# Designing a minibinder against a Bacillales GIY-YIG protein

The target is a GIY-YIG domain-containing protein from Bacillales, possibly one domain of a longer chain. The site lies along its helical N-terminal region and a nearby stretch of helix, loop and strand.

Target sequence: MGLKDILGKLAKRAIEEAPNLMAKAAAEASKRQVEFEKRSPSNSSSFRQKQGEKTYGGFTLDQWDKRWMRLGKLEDLTVENLKPYNKSIGLYKATENGTVKYIGRAIEYNNGGFRKRLRDYVRPSDSGRTHQSGQSMKANAVNLVISILIVGNSAAQVETVKELEKAMIQRYGSVSEIWNVQRN

Starting binder, 72 residues: GLTEDEEFALFLAAYQPPEVRERILAMSDAEAGDEVLRLLEDYKANEEDYFGLYSPEGFAEFRRQFRAIQRQ

Predicted complex (target, then binder):
Amino acid sequence: MGLKDILGKLAKRAIEEAPNLMAKAAAEASKRQVEFEKRSPSNSSSFRQKQGEKTYGGFTLDQWDKRWMRLGKLEDLTVENLKPYNKSIGLYKATENGTVKYIGRAIEYNNGGFRKRLRDYVRPSDSGRTHQSGQSMKANAVNLVISILIVGNSAAQVETVKELEKAMIQRYGSVSEIWNVQRN
Amino acid sequence: GLTEDEEFALFLAAYQPPEVRERILAMSDAEAGDEVLRLLEDYKANEEDYFGLYSPEGFAEFRRQFRAIQRQ
């Protein structure tokens, strides 16, 4: 097996494992940026993005918006196929015919992560999902495609997830009608 | 084993947008190898476009985790 064949096989493996690898790498980059800034105020400017551009865990909103990973139809998401995301936290978005309809977050890094949050929509239980947008997700599960945006796997990234969620709801709510409660 | 540049190319591939990643998965292994090396060359030629996206610390953690996965 030649070098390019080996590299290609490993690249496919890295892509297949990307949810966990990218969550860890992004979290570590954000953590080290904060620690570096604490050590030396004069050094903090070396990690600044373009002046005035806000970042979330070390990436701009545009950079995050390019990193959505398509999972598939909401109705097809099982405990089994969501198992790789059991400790991952971040955002999910639901699209219908290419149009974003809802954006939500998963922050339960110790209690199922994306798996728990997304399964809550298809479970017969009525607990905790009384909000109108949550009912719209359940009612339309057959028509919705879910993508996720993995931000991290620990408590350290929960606030980043919440800030990123607010920004993404505002971004997508400005260009289409979404089911989220309007907070513009 | 792989050079550091080759490992960085894997890191870049994992960070690509979904449509790029799906395209790489559909290639033959040799074609995928060529493609990730091309991504590396594009990264080197356009580093300012990647500022803040691919940190040395993030790459180091990727290497550690990916090597651990390969041992399984």
């Amino acid at each position: 097996m030649g070098l390019k064949d080996i590299l290609g096989k490993l690249a496919k493996r890295a892509i297949e494992e990307a949810p966990n690898l990218m969550a860890k790498a992004a979290a570590e980059a954000s953590k080290r940026q904060v620690e570096f800034e604490k050590r030396s105020p004069s050094n903090s400017s070396s990690f600044r993005q373009k002046q005035g551009e806000k970042t979330y865990g070390g990436f701009t909103l545009d950079q995050w918006d390019k990193r959505w990973m398509r999972l598939g139809k909401l109705e097809d998401l099982t405990v089994e196929n969501l198992k790789p995301y059991n400790k991952s936290i971040g955002l999910y978005k639901a699209t219908e015919n290419g149009t974003v309809k809802y954006i939500g977050r998963a922050i339960e890094y110790n209690n199922g992560g994306f798996r728990k949050r997304l399964r809550d929509y298809v479970r017969p239980s009525d607990s905790g999902r009384t909000h109108q947008s949550g009912q719209s997700m359940k009612a339309n599960a057959v028509n919705l495609v879910i993508s996720i945006l993995i931000v991290g796997n620990s408590a350290a990234q929960v606030e980043t997830v919440k800030e990123l969620e607010k920004a993404m709801i505002q971004r997508y709510g400005s260009v289409s009608e979404i089911w989220n409660v309007q907070r513009n | 084993g792989l050079t550091e540049d080759e490992e960085f190319a894997l890191f870049l591939a994992a960070y690509q947008p979904p449509e790029v990643r799906e395209r790489i998965l559909a290639m033959s292994d040799a074609e995928a190898g060529d493609e990730v090396l091309r991504l590396l060359e594009d990264y080197k030629a356009n580093e300012e476009d990647y500022f803040g996206l691919y940190s040395p610390e993030g790459f180091a953690e990727f290497r550690r985790q990916f090597r651990a996965i390969q041992r399984q």

All structures and effects on binding here are a model's predictions, not measurements. Each candidate is compared with the baseline, the best design so far. The first baseline is the starting binder, which the model cannot dock with confidence. Substitutions always refer to the binder.

## Candidate 1

Problem: What does p.Ala13Ser/p.Ala32Val/p.Leu53Met, spanning helices 1, 3 and 4, do?

Solution: Predicted binding is essentially unchanged, and the baseline stays. Neither design docks convincingly, so there are no contacts to interpret.

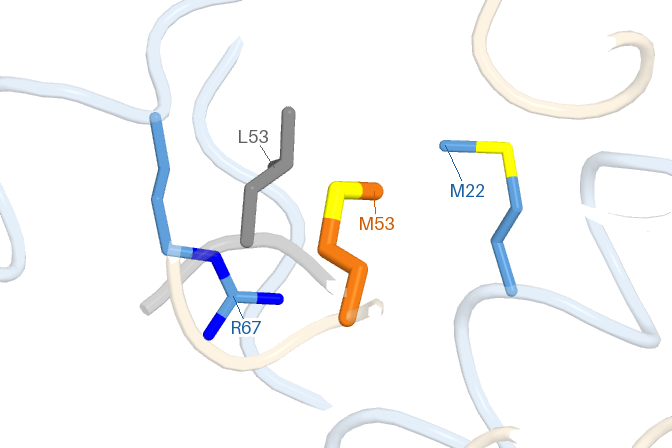
Overlay at p.Leu53Met near target Met22 and Arg67, with the old side chain gray, the new one orange and target residues blue. Only one of the repeated predictions is pictured each time, with dashes for its possible hydrogen bonds; the text goes by what most predictions agree on, which may be fewer bonds.

## Candidate 2

Problem: How does p.Gly58Asp, in helix 4, fare?

Solution: It is predicted to be harmless but is not kept. With the added carboxylate, the binder's placement remains uncertain.

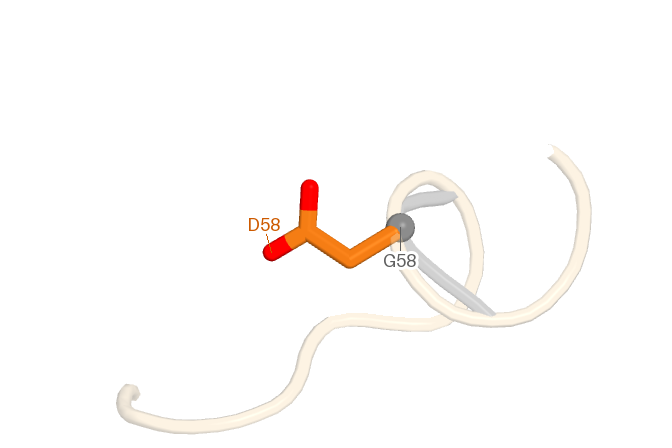
Overlay at p.Gly58Asp, with no target residue near enough to draw.

## Candidate 3

Problem: What follows from p.Gly58Phe/p.Gln70Arg, both in helix 4?

Solution: Predicted binding is greatly improved, making this the baseline. The binder now docks confidently, with Phe58 against target Ala25, Ala26 and Arg67, and Arg70 against target Leu10. Small alanines plausibly leave room for an aromatic ring, though neither substitution is tested alone.

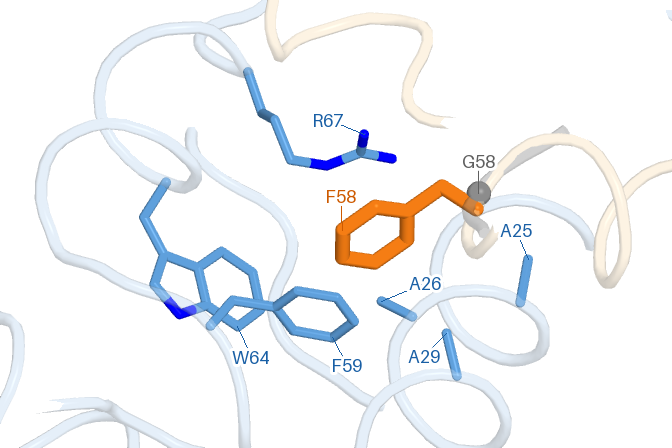
Overlay at p.Gly58Phe among target Ala25, Ala26, Ala29, Phe59, Trp64 and Arg67.

## Candidate 4

Problem: What is the effect of p.Gly33Asn, in helix 3?

Solution: It is predicted to be helpful and is carried forward. Glycine only grazes target Lys4, Leu7 and Gly8, whereas asparagine rests on Lys4 and hydrogen-bonds to its backbone. That bond may outweigh the contacts lost between binder Asp34 and target Lys4, and binder Phe66 and target Arg13.

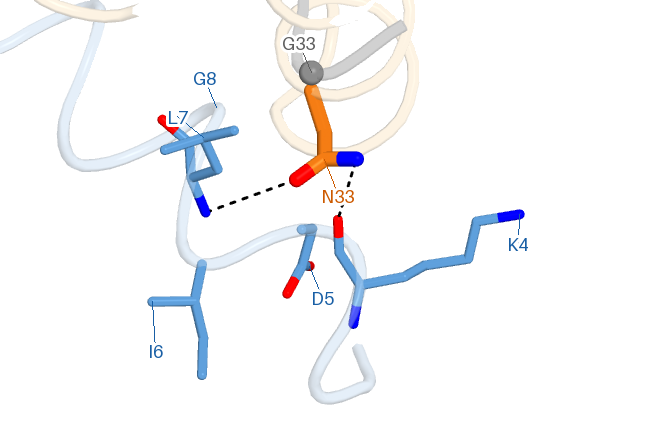
p.Gly33Asn beside target Lys4, Leu7 and Gly8.

## Candidate 5

Problem: How does p.Phe51Asp/p.Ser55Leu/p.Glu57Gln/p.Ile69Leu, in helix 4 and the preceding loop, compare?

Solution: It scores above the baseline and replaces it. Binder position 51 remains peripheral. Leu55 trades serine's hydrogen bond to target Arg67 for packing on target Phe59 and Gln63, while the binder's Leu53 gains a backbone bond to Arg67. Gln57 adds a hydrogen bond to target Gln33, and Leu69 extends its packing from target Glu17 and Leu21 to Arg13. The credit cannot be divided.

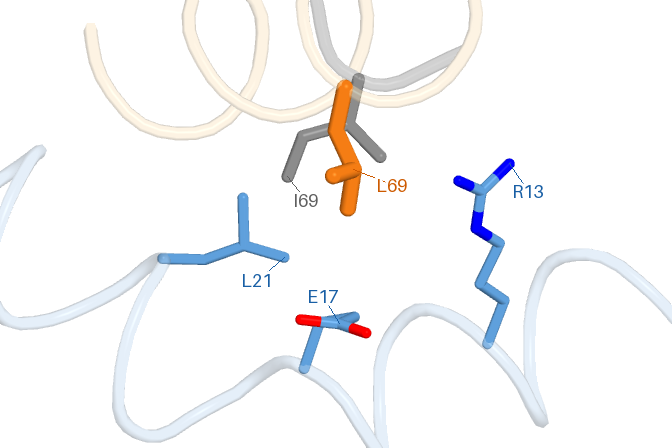
p.Ile69Leu beside target Arg13, Glu17 and Leu21.

## Candidate 6

Problem: What happens with p.Asn33Gly, a reversion in helix 3?

Solution: Predicted binding is about the same, so Asn33 stays. In this baseline it packs against target Lys4 and Leu7 without its earlier hydrogen bond. Glycine loosens that packing but may be compensated: binder Ala30 makes a backbone bond to target Asp5, and binder Asp34 meets target Lys4 again.

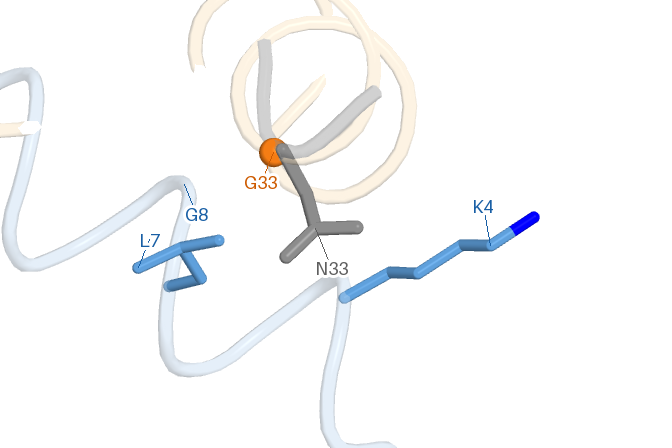
p.Asn33Gly near target Lys4, Leu7 and Gly8.

## Candidate 7

Problem: What does p.Leu2Gln/p.Arg21Ala/p.Ile24Val/p.Gln57Arg, across the N-terminal loop and helices 2 and 4, do?

Solution: It scores far below the baseline and is dropped. No reliable docking remains. Binder Leu2 had covered target Leu7 and Leu10, Arg21 and Ile24 had met target Ile15, and Gln57 had bonded to target Gln33. Weakened nonpolar packing is one possible cause.

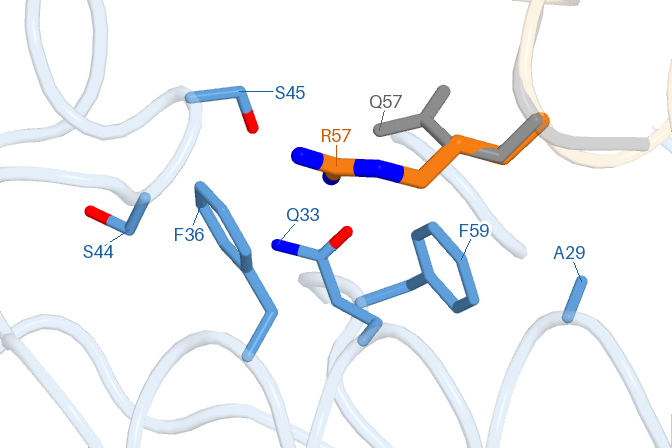
Overlay at p.Gln57Arg near target Ala29, Gln33 and Phe59.

## Candidate 8

Problem: How does p.Tyr15Leu, in helix 1, fare?

Solution: Predicted binding is reduced, and tyrosine stays. Both side chains touch target Met22, but only tyrosine also packs against and hydrogen-bonds to target Arg67, which may explain the drop. Binder Leu2 also loses target Leu7.

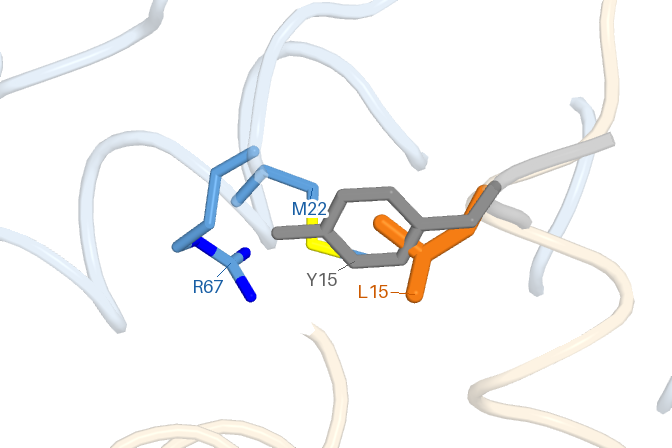
p.Tyr15Leu beside target Met22 and Arg67.

## Candidate 9

Problem: What comes of p.Pro17Trp, in the loop after helix 1?

Solution: It is predicted to be very harmful and is discarded. Proline brushes target Arg70, while tryptophan finds no lasting partner. Binder Tyr15 loses target Arg67, and binder Phe66 loses target Arg13. Proline's rigid ring may shape the turn that positions its neighbors.

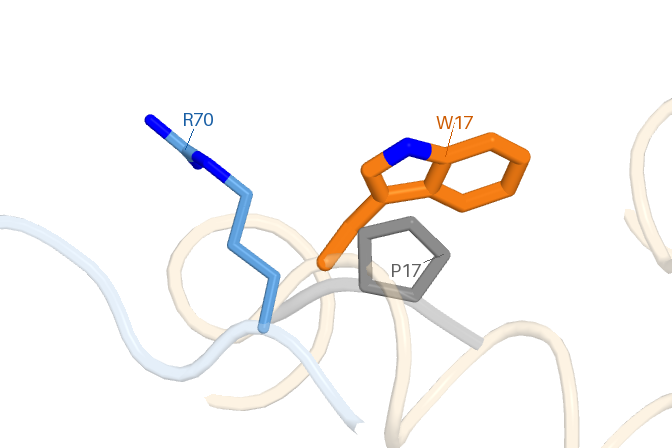
p.Pro17Trp near target Arg70.

## Candidate 10

Problem: What is the effect of p.Leu10His, in helix 1?

Solution: Predicted binding is sharply reduced, so leucine stays. It lies against target Leu7, Leu10 and Ala11, and with histidine the model cannot settle on a pose. A polar ring probably suits this hydrophobic patch poorly.

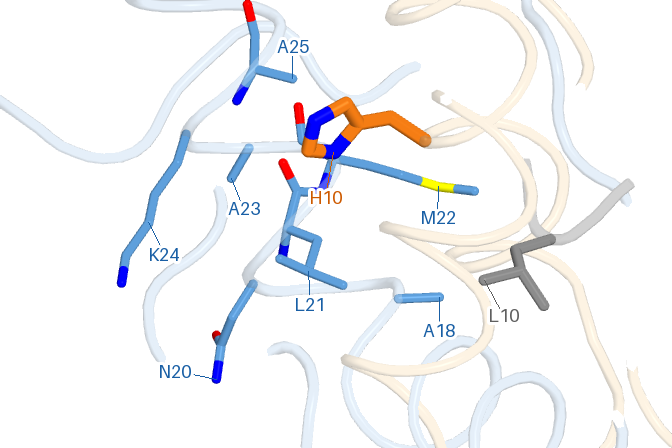
Overlay at p.Leu10His with target Ala18, Leu21, Met22 and Ala25.

## Candidate 11

Problem: How does p.Tyr15Leu/p.Arg21Gly/p.Asn33Gly, in helices 1, 2 and 3, compare?

Solution: This candidate scores above the baseline and takes its place. Leu15 keeps target Met22 but gives up target Arg67, Gly21 scarcely reaches target Ile15, and Gly33 again comes with binder Ala30 and Asp34 meeting target Asp5 and Lys4. Alone, p.Tyr15Leu was predicted to be harmful and p.Asn33Gly neutral. That points to p.Arg21Gly or the combination, though the contacts do not explain the gain.

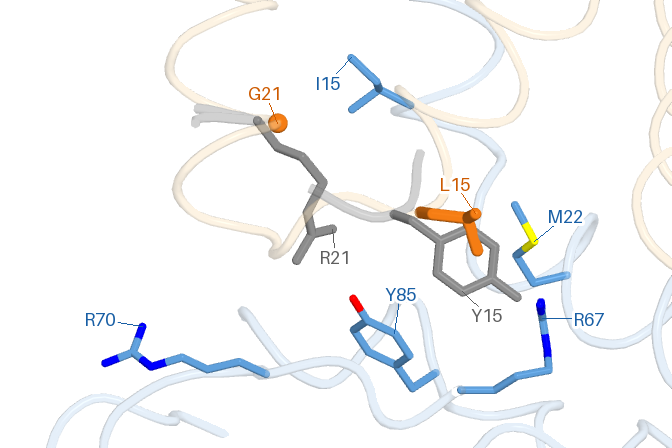
p.Tyr15Leu and p.Arg21Gly near target Ile15, Met22 and Arg67.

## Candidate 12

Problem: What follows from p.Ala14Pro/p.Leu69Gly, in helices 1 and 4?

Solution: The pair is predicted to be very harmful and is not kept. Pro14 touches target Ala18 as well as Ala14, but Gly69 gives up leucine's hold on target Arg13, Glu17 and Leu21. Binder Phe66 also leaves Arg13 and Leu21. Proline and glycine both tend to destabilize helices, so either could contribute.

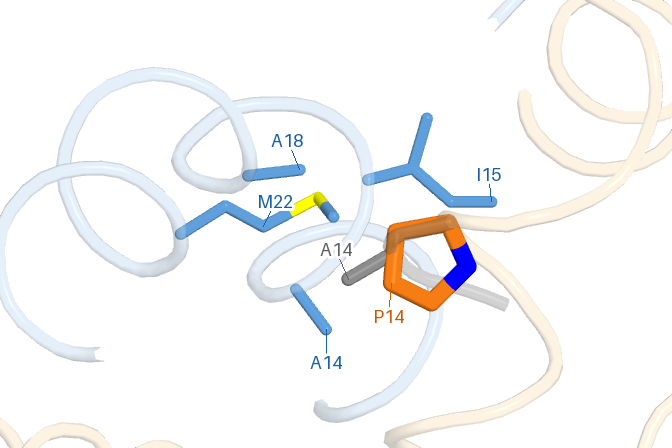
p.Ala14Pro near target Ala14, Ile15, Ala18 and Met22.

## Candidate 13

Problem: What does p.Gly21Leu, in helix 2, do?

Solution: It scores below the baseline, and glycine stays. Leucine adds packing against target Ile15, but binder Ala13 loses its contact with that residue. Bulk here may hinder a close fit, consistent with the gain in the candidate that removed Arg21.

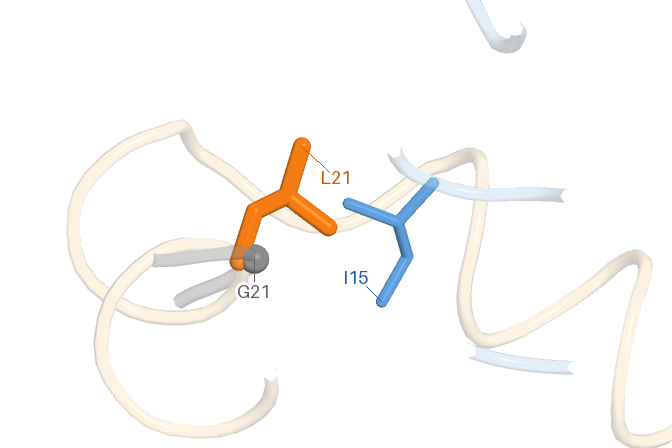
p.Gly21Leu beside target Ile15.

## Candidate 14

Problem: How does p.Leu15Glu, in helix 1, fare?

Solution: It is predicted to be harmless, and the baseline stands. Glutamate forms a salt bridge with target Arg67, while binder positions 11, 15 and 62 all lose target Met22. The charge pair and the lost packing may roughly cancel.

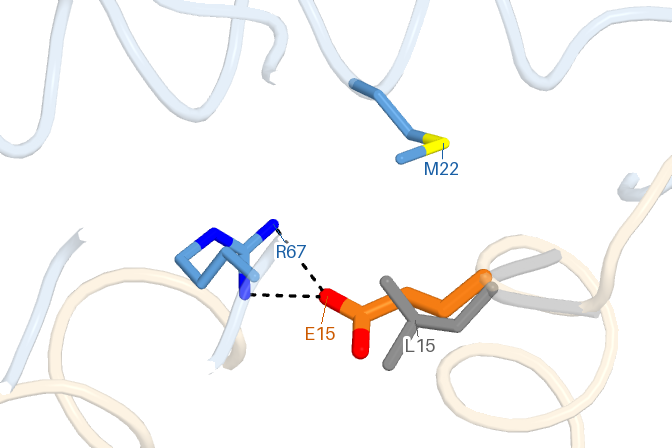
p.Leu15Glu beside target Met22 and Arg67.

## Candidate 15

Problem: What happens with p.Ala13Met/p.Ile24Met, in helices 1 and 2?

Solution: Predicted binding is greatly reduced, and both are dropped. Both positions touch target Ile15 before and after, but binder Val36 loses target Ala11, even as binder Leu15 gains target Met69. The longer side chains may crowd Ile15 and push helix 3 away.

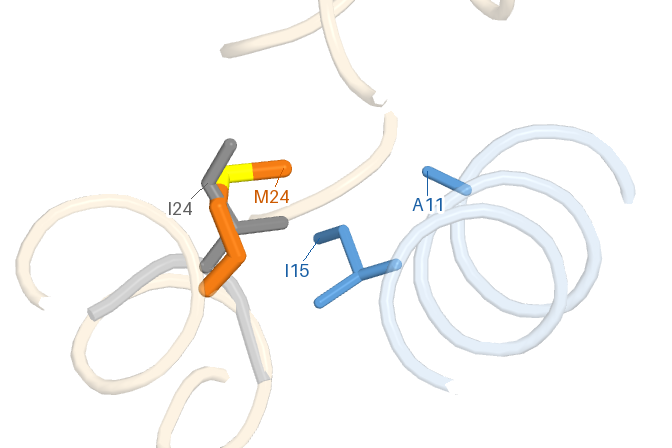
p.Ile24Met near target Ala11 and Ile15.

## Candidate 16

Problem: What comes of p.Pro17Tyr/p.Phe58Trp/p.Arg64Trp, in the loop after helix 1 and in helix 4?

Solution: It scores far below the baseline and is set aside. The binder shifts: position 17 moves from target Arg70 to Arg117 and Asp120, and Trp58 exchanges the pocket lined by target Ala26, Ala29, Phe59, Trp64 and Arg67 for Met22, Ala25 and Asn110. Binder Glu19 loses its salt bridge to target Arg70. Trp64 removes a like-charge pairing with target Arg32 but makes no stable contact. The larger rings may not fit the original pose, though none is isolated.

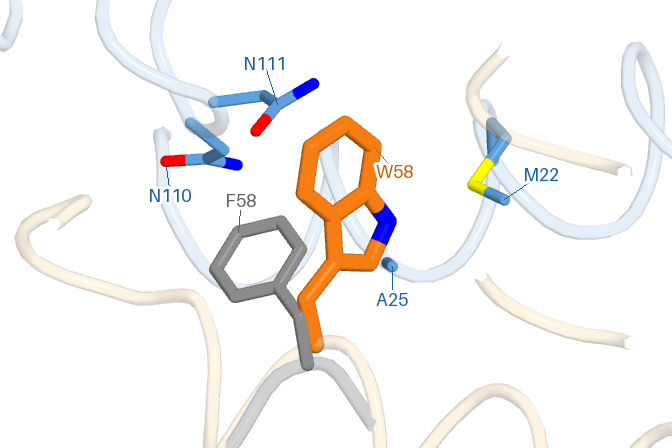
Overlay at p.Phe58Trp near target Met22, Ala25, Asn110 and Asn111.

## Candidate 17

Problem: What is the effect of p.Leu25Asp/p.Val36Glu, in helices 2 and 3?

Solution: The pair is predicted to be very harmful and is discarded. Docking becomes uncertain. Leu25 had rested on target Lys12, Ile15 and Glu16, and Val36 on target Leu7 and Ala11. Burying carboxylates is probably costly, and Glu16 could also repel the aspartate.

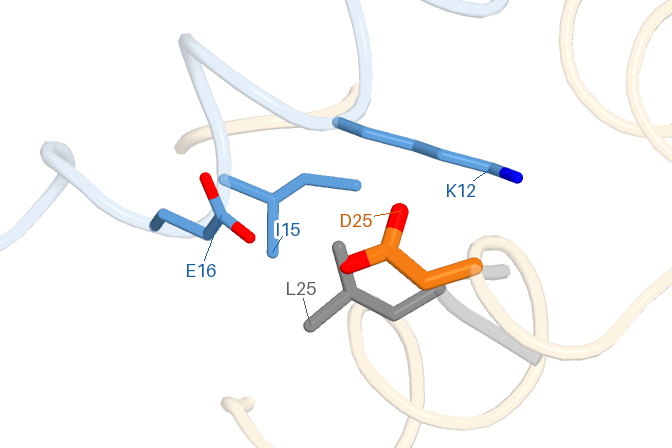
Overlay at p.Leu25Asp near target Lys12, Ile15 and Glu16.

## Candidate 18

Problem: How does p.Glu6His/p.Ala14Asp/p.Glu61Gln, in helices 1 and 4, compare?

Solution: Predicted binding is heavily reduced, so the baseline holds. The model finds no dependable placement. Binder Glu6 was marginal, but Ala14 sat against the target's Ala14, and Glu61 formed a salt bridge with target Arg32. A buried charge, the lost bridge or both could be responsible.

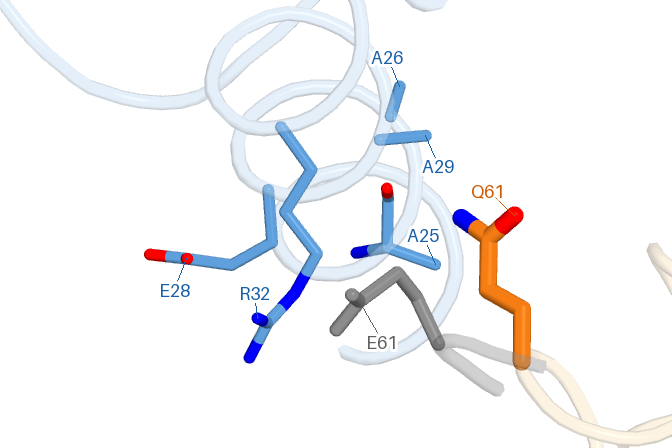
Overlay at p.Glu61Gln near target Ala25, Glu28, Ala29 and Arg32.

## What the predictions favor

The best design is candidate 11, which scores far above the start and has a confidently predicted interface. It carries p.Tyr15Leu/p.Arg21Gly/p.Phe51Asp/p.Ser55Leu/p.Glu57Gln/p.Gly58Phe/p.Ile69Leu/p.Gln70Arg.

Final binder: GLTEDEEFALFLAALQPPEVGERILAMSDAEAGDEVLRLLEDYKANEEDYDGLYLPQFFAEFRRQFRALRRQ

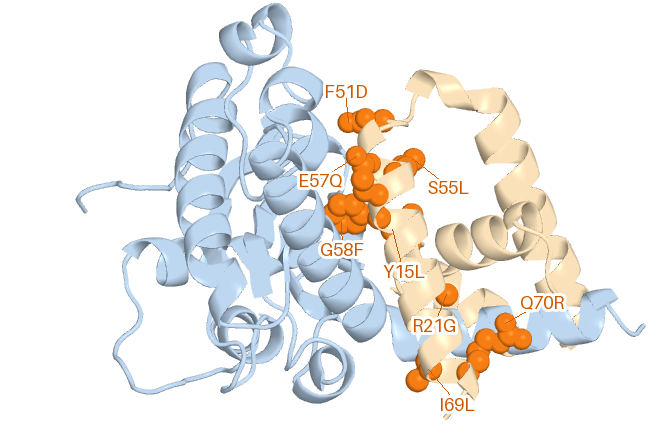
The final complex, with the target pale blue, the binder pale orange and side chains that differ from the start as orange spheres.

The predictions favor nonpolar cover for the target's N-terminal helical region. Binder Leu10 and Val36 meet target Leu7 and Ala11, binder Ile24 and Leu25 meet target Ile15, and binder Phe62, Phe66 and Leu69 gather around target Leu21. Binder Phe58 fills the pocket by target Ala26, Phe59 and Trp64.

Around this core, acidic binder residues pair with basic target ones: Glu19 with Arg70, Asp29 with Lys12, Asp34 with Lys4 and Glu61 with Arg32. On the binder, the predictions also favor small residues at 13, 14 and 21 and proline at 17, while 15 and 33 allow alternatives depending on context.

They argue against polar or charged side chains in the hydrophobic core, extra bulk around target Ile15, large rings at binder position 17, and helix breakers at binder positions 14 and 69. Several of these preferences rest on grouped substitutions and remain tentative.